A glutamate lies on the β-strands that form this binding site, an acid among valines and threonines, with an arginine nearby. The target is an ATP synthase F1 delta/epsilon subunit N-terminal domain-containing protein from the Patescibacteria group, and the binder is a nanobody.

Target: MAVQNTFHLVVASVGEKRFDGPAVSVTFPGTDGELTVLAHHEPFVTTLKAGTITIRGGEDGAKNIPIEGGVLEVSGNRAVVLL

Starting nanobody: QVQLQESGGGLVQPGGSLRLSCAASGRIFSNALMSWFRQAPGKEREFVAVASWVGGSTFYADSVQGRFTVSRDDAKNTVYLQMNSLKPEDTAVYYCAIVVFPGEYSTDIYWGQGTQVTVSS

Here is the predicted structure of the unmutated complex.
Amino acid sequence: MAVQNTFHLVVASVGEKRFDGPAVSVTFPGTDGELTVLAHHEPFVTTLKAGTITIRGGEDGAKNIPIEGGVLEVSGNRAVVLL
Amino acid sequence: QVQLQESGGGLVQPGGSLRLSCAASGRIFSNALMSWFRQAPGKEREFVAVASWVGGSTFYADSVQGRFTVSRDDAKNTVYLQMNSLKPEDTAVYYCAIVVFPGEYSTDIYWGQGTQVTVSS
Repeated sequence: MAVQNTFHLVVASVGEKRFDGPAVSVTFPGTDGELTVLAHHEPFVTTLKAGTITIRGGEDGAKNIPIEGGVLEVSGNRAVVLL
Repeated sequence: QVQLQESGGGLVQPGGSLRLSCAASGRIFSNALMSWFRQAPGKEREFVAVASWVGGSTFYADSVQGRFTVSRDDAKNTVYLQMNSLKPEDTAVYYCAIVVFPGEYSTDIYWGQGTQVTVSS
């Protein structure tokens, strides 16, 4: 894989990390609309609604994580989702 | 390893107030993310409030906006949830969650055991 700008994504619920690793871009089902985060995105927090988190690592094939809601925080070249 | 203990729950009348605390035993970082979730009987866990380390930002679920206030005391390794104007619909087990970043690419997530809040007429 070619080197790309990445950030660290964690998606977790009680007792389980559903994802913990690098991402090139991630699309979230925000309560105010779909949003996509890239590396070095400015800090923010939002809530998520039911839908799918789509994680892209720079190669073919996205990873999809279905969720029923949660909170997303982006800062420090990291994104954390608590479900 | 960090362990979390929620406290401050109890029985309160509608319109009343409670202050929940979540104390962490172990190492806490100033850049920790501290949040509250709740789970009512027969319902799924839902987000309540978050206190981000970035600029002291706070964010709330719509159902509690204007009534609940999250805060943190990093010297005491404690996050608080001040709950005012309580309604029967706020009845739930409340859980704190703390996300710590021990290194630039390390993320550890801790959940408390929960404290019961009951709002009844």

Every structure and outcome here is a computer prediction, not a laboratory measurement. Numbering runs sequentially along each chain rather than following an antibody scheme. Each mutant is compared with the parent, the best design so far. Replacements are always in the binder, and the residues they touch are the target's.

## Mutant 1: positions 59 and 109

Tyrosine goes in place of Phe59, which rests on Val45 and Thr46, and asparagine in place of Ile109, which meets Leu82. Make these replacements and predicted binding goes down. No reliable pose emerges. Both add polarity at hydrophobic contacts, so either could be responsible.

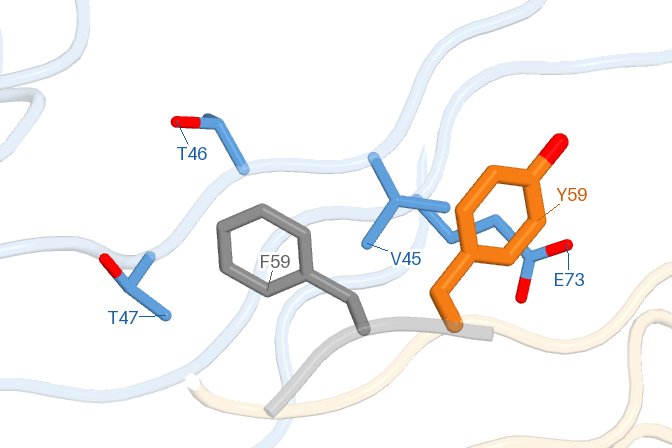
Tyrosine in place of Phe59 near Val45, Thr46 and Thr47, with the old side chain gray, the new one orange and the target's residues blue. Here and below, any dashes link polar atoms that lie close in one sampled model; a bond that most other predictions lack is treated as absent in the text.

## Mutant 2: CDR2 and CDR3

This mutant has phenylalanine in place of Trp53, which touches Ser75, and serine in place of Phe101, which covers Arg78 and Val80. Leucines replace Tyr105 and Ser106, both grazing His8 and Arg78. It probably binds no differently from the parent. Phe53 meets Glu73, and Ser101 hydrogen-bonds to Arg78, perhaps offsetting the lost ring.

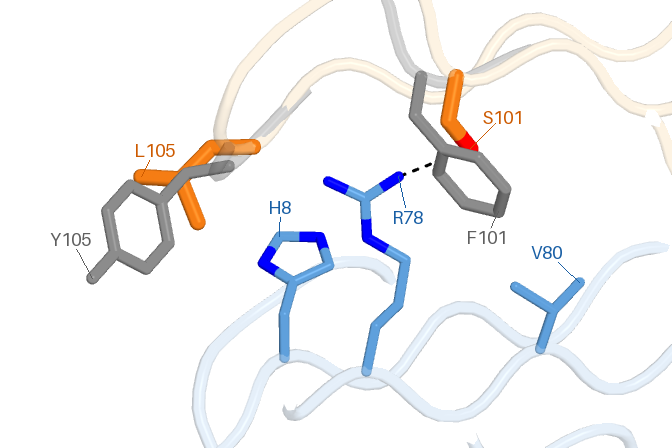
Serine at 101 and leucine at 105, with His8, Arg78 and Val80.

## Mutant 3: positions 103 and 108

Serine replaces Gly103, whose backbone hydrogen-bonds to Arg78, and glutamate replaces Asp108, which brushes Lys17. The modelled association is about as strong as the parent's. Ser103 keeps the backbone bond, which needs no particular side chain, although binder Glu104 loses its own. Glu108 makes no lasting contact.

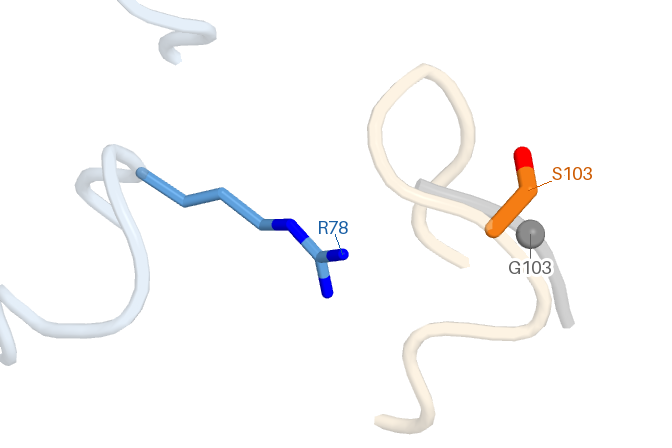
Serine in place of Gly103, beside Arg78.

## Mutant 4: positions 100 and 104

Asparagine goes in place of Val100, which has no stable contact, and aspartate in place of Glu104, backbone-bonded to Arg78. Predicted binding stays put. Asp104 only skims Arg78, suggesting that this bond is dispensable.

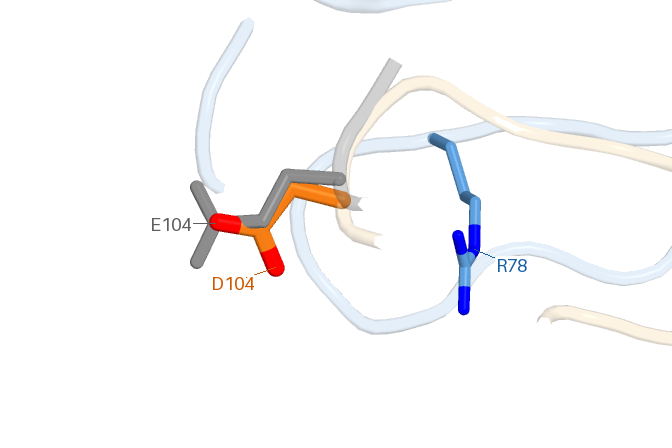
Aspartate in place of Glu104, near Arg78.

## Mutant 5: positions 52, 99, 101 and 106

Lysine replaces Ser52, a hydrogen-bond partner of Glu73, and leucine replaces Val99, which sits on Val80 and Leu82. Tyrosine replaces Phe101 over Arg78 and Val80, and glycine replaces the peripheral Ser106. Carrying these, the nanobody is probably a far weaker binder, with no dependable pose. The larger side chains at 52 and 99 may crowd the interface.

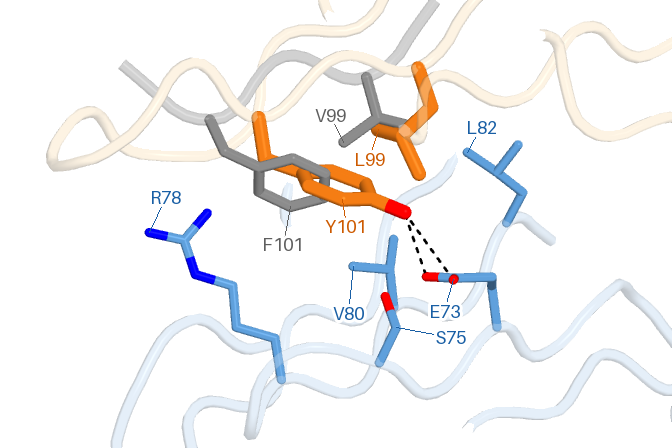
Tyrosine at 101 and leucine at 99, with Glu73, Arg78, Val80 and Leu82.

## Mutant 6: positions 50 and 101

Leucine goes in place of Val50, which scarcely reaches Val45 and Val71, and tyrosine in place of Phe101, on Arg78 and Val80. The computed association is stronger, and this becomes the parent. Leu50 now presses against both valines, while Tyr101 keeps the old ring's contacts. Leucine's extra reach plausibly fills a hydrophobic gap.

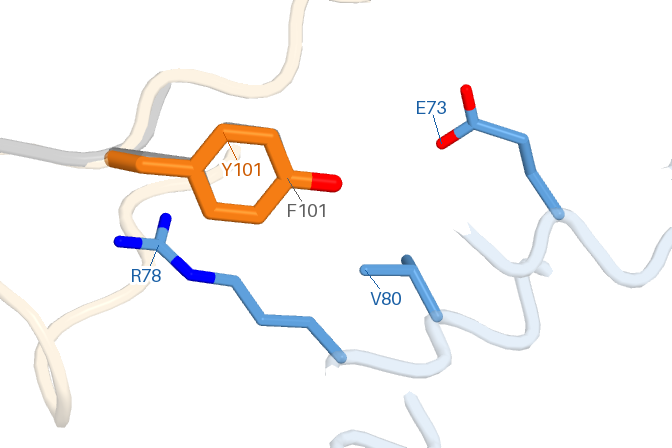
Tyrosine in place of Phe101, with Glu73, Arg78 and Val80.

## Mutant 7: positions 101 and 109

Arginine replaces Tyr101, on Arg78 and Val80, and leucine replaces Ile109, on Leu82. Predicted binding falls. Arg101 gains a salt bridge to Glu73 and a hydrogen bond to Ser75, but leaves Val80 and brings positive charge close to Arg78. Repulsion may outweigh the gains, though Leu109, now also touching Ala12, could share the blame.

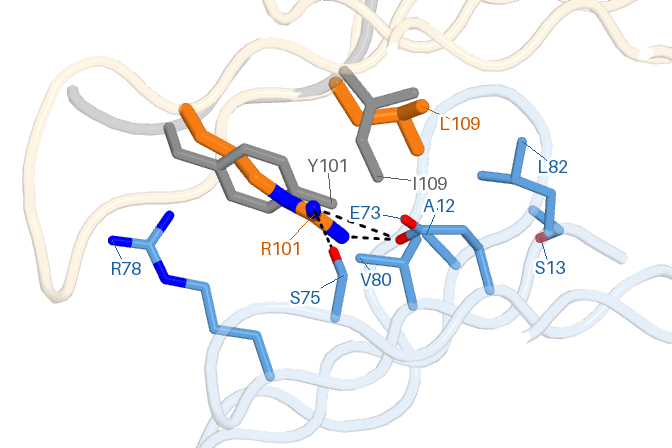
Arginine at 101 and leucine at 109, with Ala12, Glu73, Ser75, Arg78 and Leu82.

## Mutant 8: positions 100 and 101

Aspartate goes in place of the noncontacting Val100, and phenylalanine in place of Tyr101, on Arg78 and Val80. This mutant probably binds like the parent. Phe101 holds the same contacts and Asp100 finds none, hinting that Leu50 supplied more of the earlier gain than the tyrosine hydroxyl did.

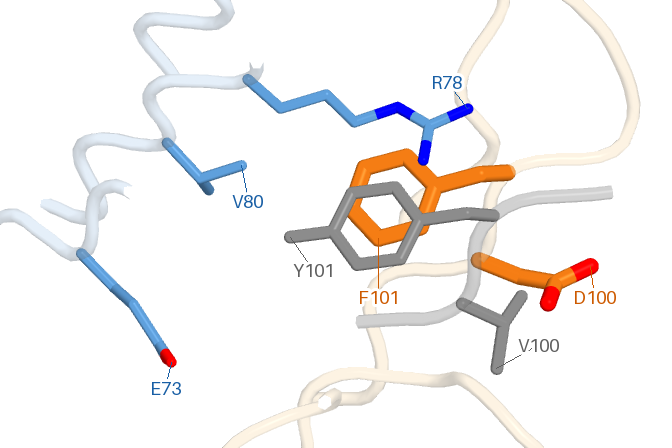
Phenylalanine at 101 and aspartate at 100, with Glu73, Arg78 and Val80.

## Mutant 9: along CDR3

Isoleucines replace Tyr101, on Arg78 and Val80, and Thr107, which touches Val10 and backbone-bonds to Lys17. Lysine replaces Gly103, bonded to Arg78, and glutamate replaces Ile109, on Leu82. The modelled association is far weaker, without a trustworthy pose. Positive charge beside Arg78 and an acid against Leu82 are both suspects.

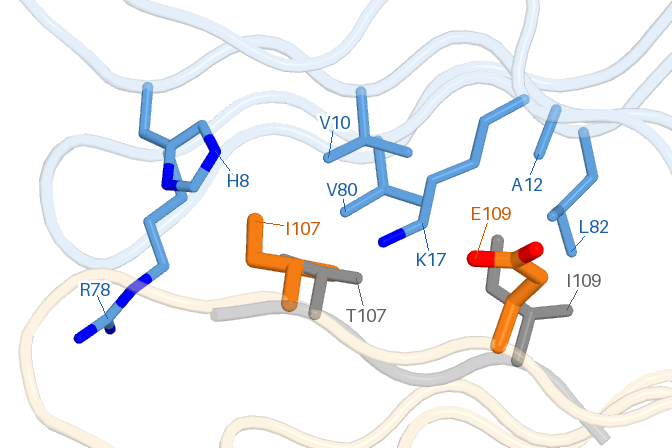
Isoleucine at 107 and glutamate at 109, with Val10, Lys17 and Leu82.

## Mutant 10: positions 59 and 109 again

Methionines go in place of Phe59, spanning Val45, Thr46 and Thr47, and Ile109, on Leu82. Predicted binding drops. Yet Met59 keeps all three partners and Met109 adds Val10 and Ala12, so the contacts don't explain it. Flexible chains may cost more to hold still.

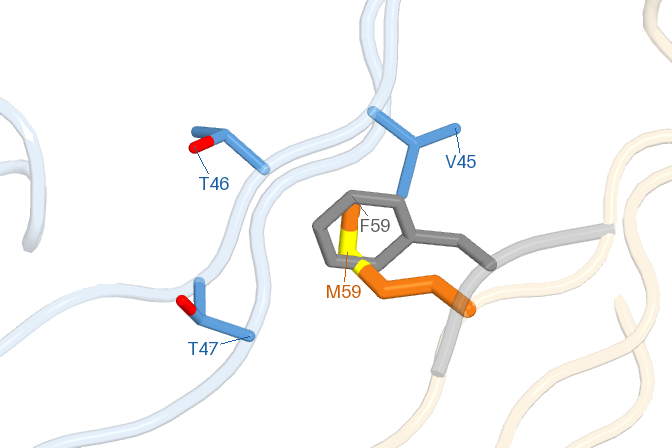
Methionine in place of Phe59, over Val45, Thr46 and Thr47.

## Mutant 11: CDR1

Methionine replaces Leu33, which leans on Glu73, and aspartate replaces Ser35, just within reach of Leu82. The nanobody probably binds as well as the parent. Met33 keeps Glu73, and both new residues meet Leu82, where the acid's poor match may cancel any benefit.

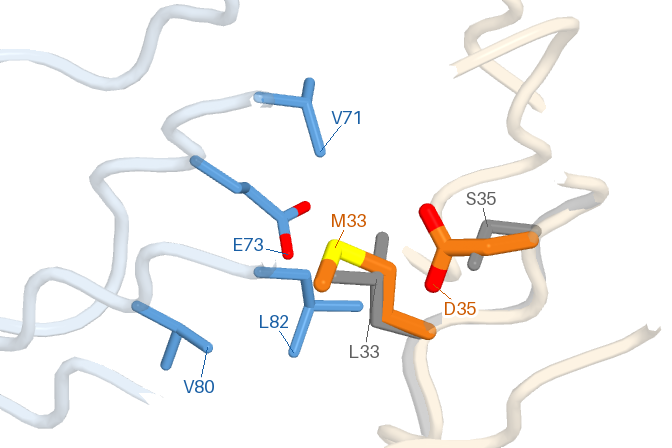
Methionine at 33 and aspartate at 35, with Glu73 and Leu82.

## Mutant 12: positions 53 and 106

Serine goes in place of Trp53, now only grazing Ser75, and arginine in place of Ser106, which brushes Arg78. The computed association is stronger, making this the parent. Ser53 hydrogen-bonds to Glu73 through both backbone and side chain, while Arg106 has no persistent contact. A small donor seems to suit the carboxylate, despite some lost contacts at binder Phe59 and Gly103.

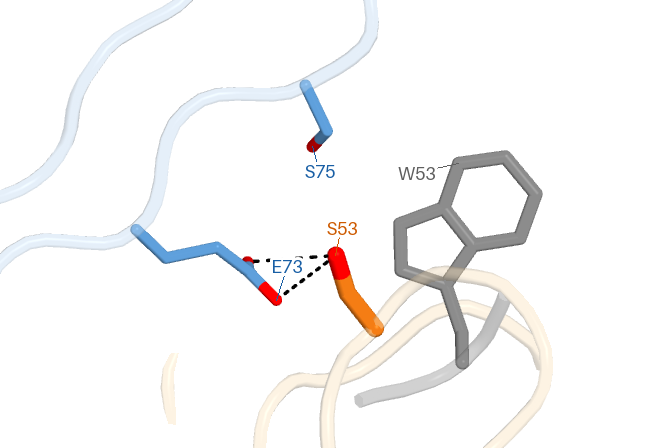
Serine in place of Trp53, with Glu73 and Ser75.

## Mutant 13: positions 50, 52, 59 and 107

Tyrosines replace Leu50, on Val45 and Val71, and Phe59, on Val45. Aspartate replaces Ser52, bonded to Glu73, and serine replaces Thr107, at Val10 and Lys17. Predicted binding plunges, and no convincing pose remains. Asp52 would likely repel Glu73, and Tyr50 may be too bulky. Tyr59 again accompanies a lost pose, but is never tested alone.

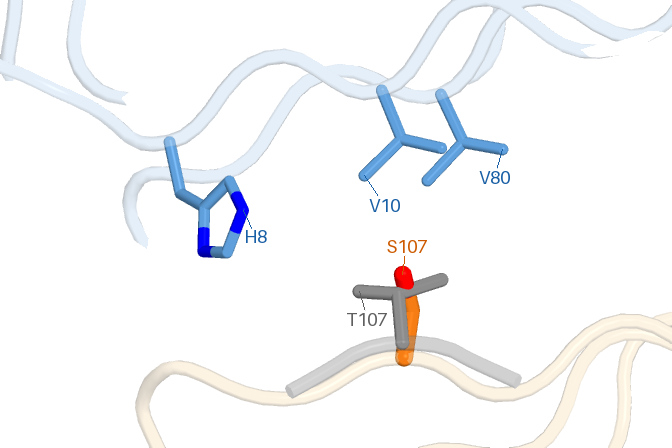
Serine in place of Thr107, with His8, Val10 and Val80.

## Mutant 14: positions 55, 97, 105 and 109

Valines go in place of Ala97, which barely reaches Leu82, and Ile109, which lies against it. Arginine replaces the noncontacting Gly55, and glutamate replaces Tyr105, on His8. This is probably a stronger binder, and it becomes the parent. Val97 takes over Leu82 as Val109 shifts to Ala12, while Arg55 and Glu105 touch little or nothing. Binder Phe37 gains Val71, and Phe59 regains Thr46 and Thr47. Better hydrophobic fit is a plausible cause, though no replacement is isolated.

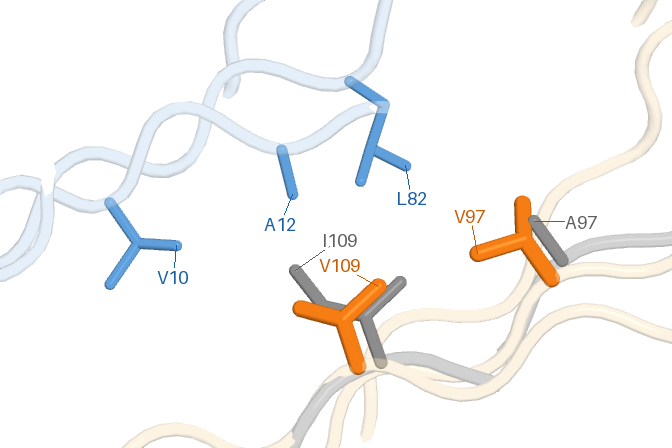
Valines at 97 and 109, with Val10, Ala12 and Leu82.

## Mutant 15: positions 59 and 99

Leucine replaces Phe59, across Val45, Thr46 and Thr47, and proline replaces Val99, on Val80 and Leu82. The modelled association is weaker. Leu59 keeps its partners, but Pro99 loses Leu82, and binder Leu50 slips off Val45. Proline may distort the loop, or leucine may cover the strand less well than a ring.

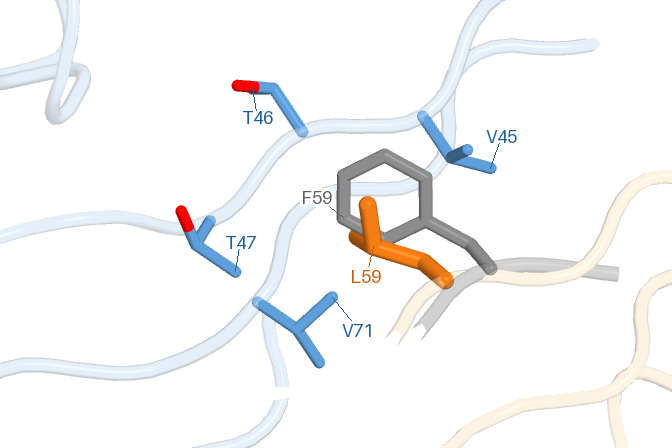
Leucine in place of Phe59, with Val45, Thr46, Thr47 and Val71.

## Mutant 16: positions 101, 104, 107 and 108

Glycine replaces Tyr101, on Arg78 and Val80, and glutamine replaces Glu104, bonded to Arg78. Asparagine replaces Thr107, at Val10 and Lys17, and tyrosine replaces Asp108, which skims Lys17. Predicted binding declines. Asn107 adds hydrogen bonds to His8 and Arg78, but Gly101 abandons Val80, and the backbone bonds from 103 and 104 to Arg78 disappear. The new bonds apparently cannot repay those losses.

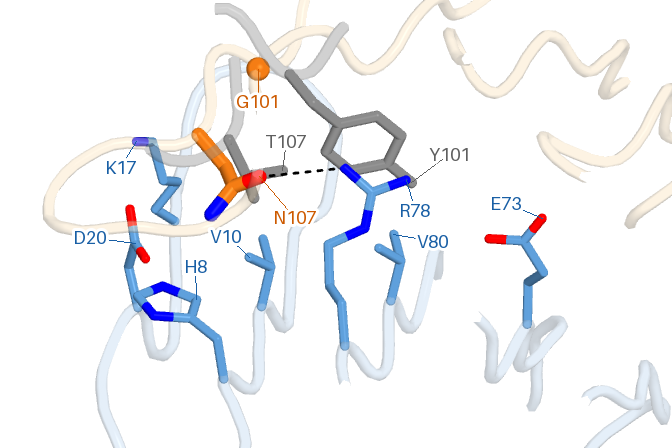
Asparagine at 107 and glycine at 101, with His8, Val10, Arg78 and Val80.

## Mutant 17: positions 52 and 105

Valine goes in place of Ser52, bonded to Glu73, and glutamine in place of Glu105, which grazes His8. This mutant probably binds no differently from the parent. Val52 gives up the hydrogen bond, perhaps tolerably because binder Ser53 still holds Glu73. Gln105 remains peripheral.

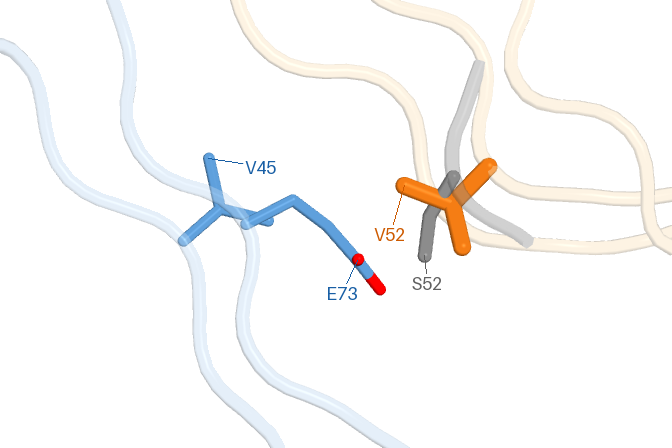
Valine in place of Ser52, with Val45 and Glu73.

## What the target wants

The best design is mutant 14, which also inherits the replacements of mutants 6 and 12. It is predicted to bind far better than the starting nanobody, with a confidently modelled interface.

Final nanobody: QVQLQESGGGLVQPGGSLRLSCAASGRIFSNALMSWFRQAPGKEREFVALASSVRGSTFYADSVQGRFTVSRDDAKNTVYLQMNSLKPEDTAVYYCVIVVYPGEERTDVYWGQGTQVTVSS

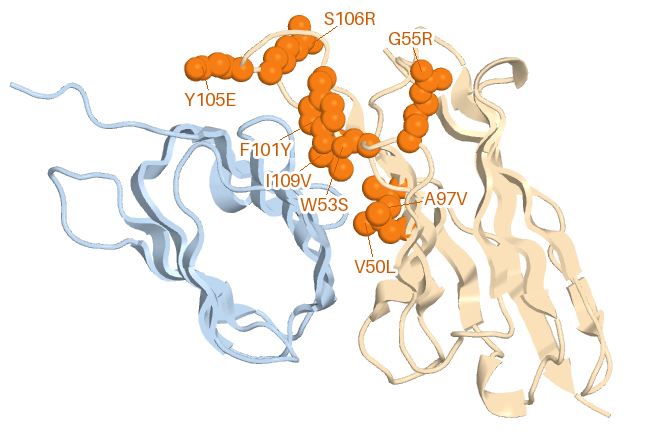
The final complex, with the target pale blue, the binder pale orange and side chains that differ from the start as orange spheres.

The predictions favor close hydrophobic cover of the target's strands. Binder Leu50 fits Val45 and Val71, Phe59 spans Val45 to Thr47, and valines at 97, 99 and 109 meet Leu82, Val80 and Ala12. The framework's Phe37, Phe47, Arg45 and Trp111 extend the interface, though none was varied.

Target Glu73 appears to prefer small, neutral neighbors at 52 and 53, especially a hydrogen-bonding serine at 53. Target Arg78 suits an aromatic ring at 101, although serine was tolerated in one combination, and it bonds to the CDR3 backbone. Binder Thr107 adds contacts with Val10 and Lys17, while positions 100, 105 and 106 look permissive.

The predictions argue against charge at 52, positive charge at 101 or 103, polar residues at 109 and giving up Phe59, though all were tested alongside other replacements. Extra contacts alone do not guarantee stronger predicted binding.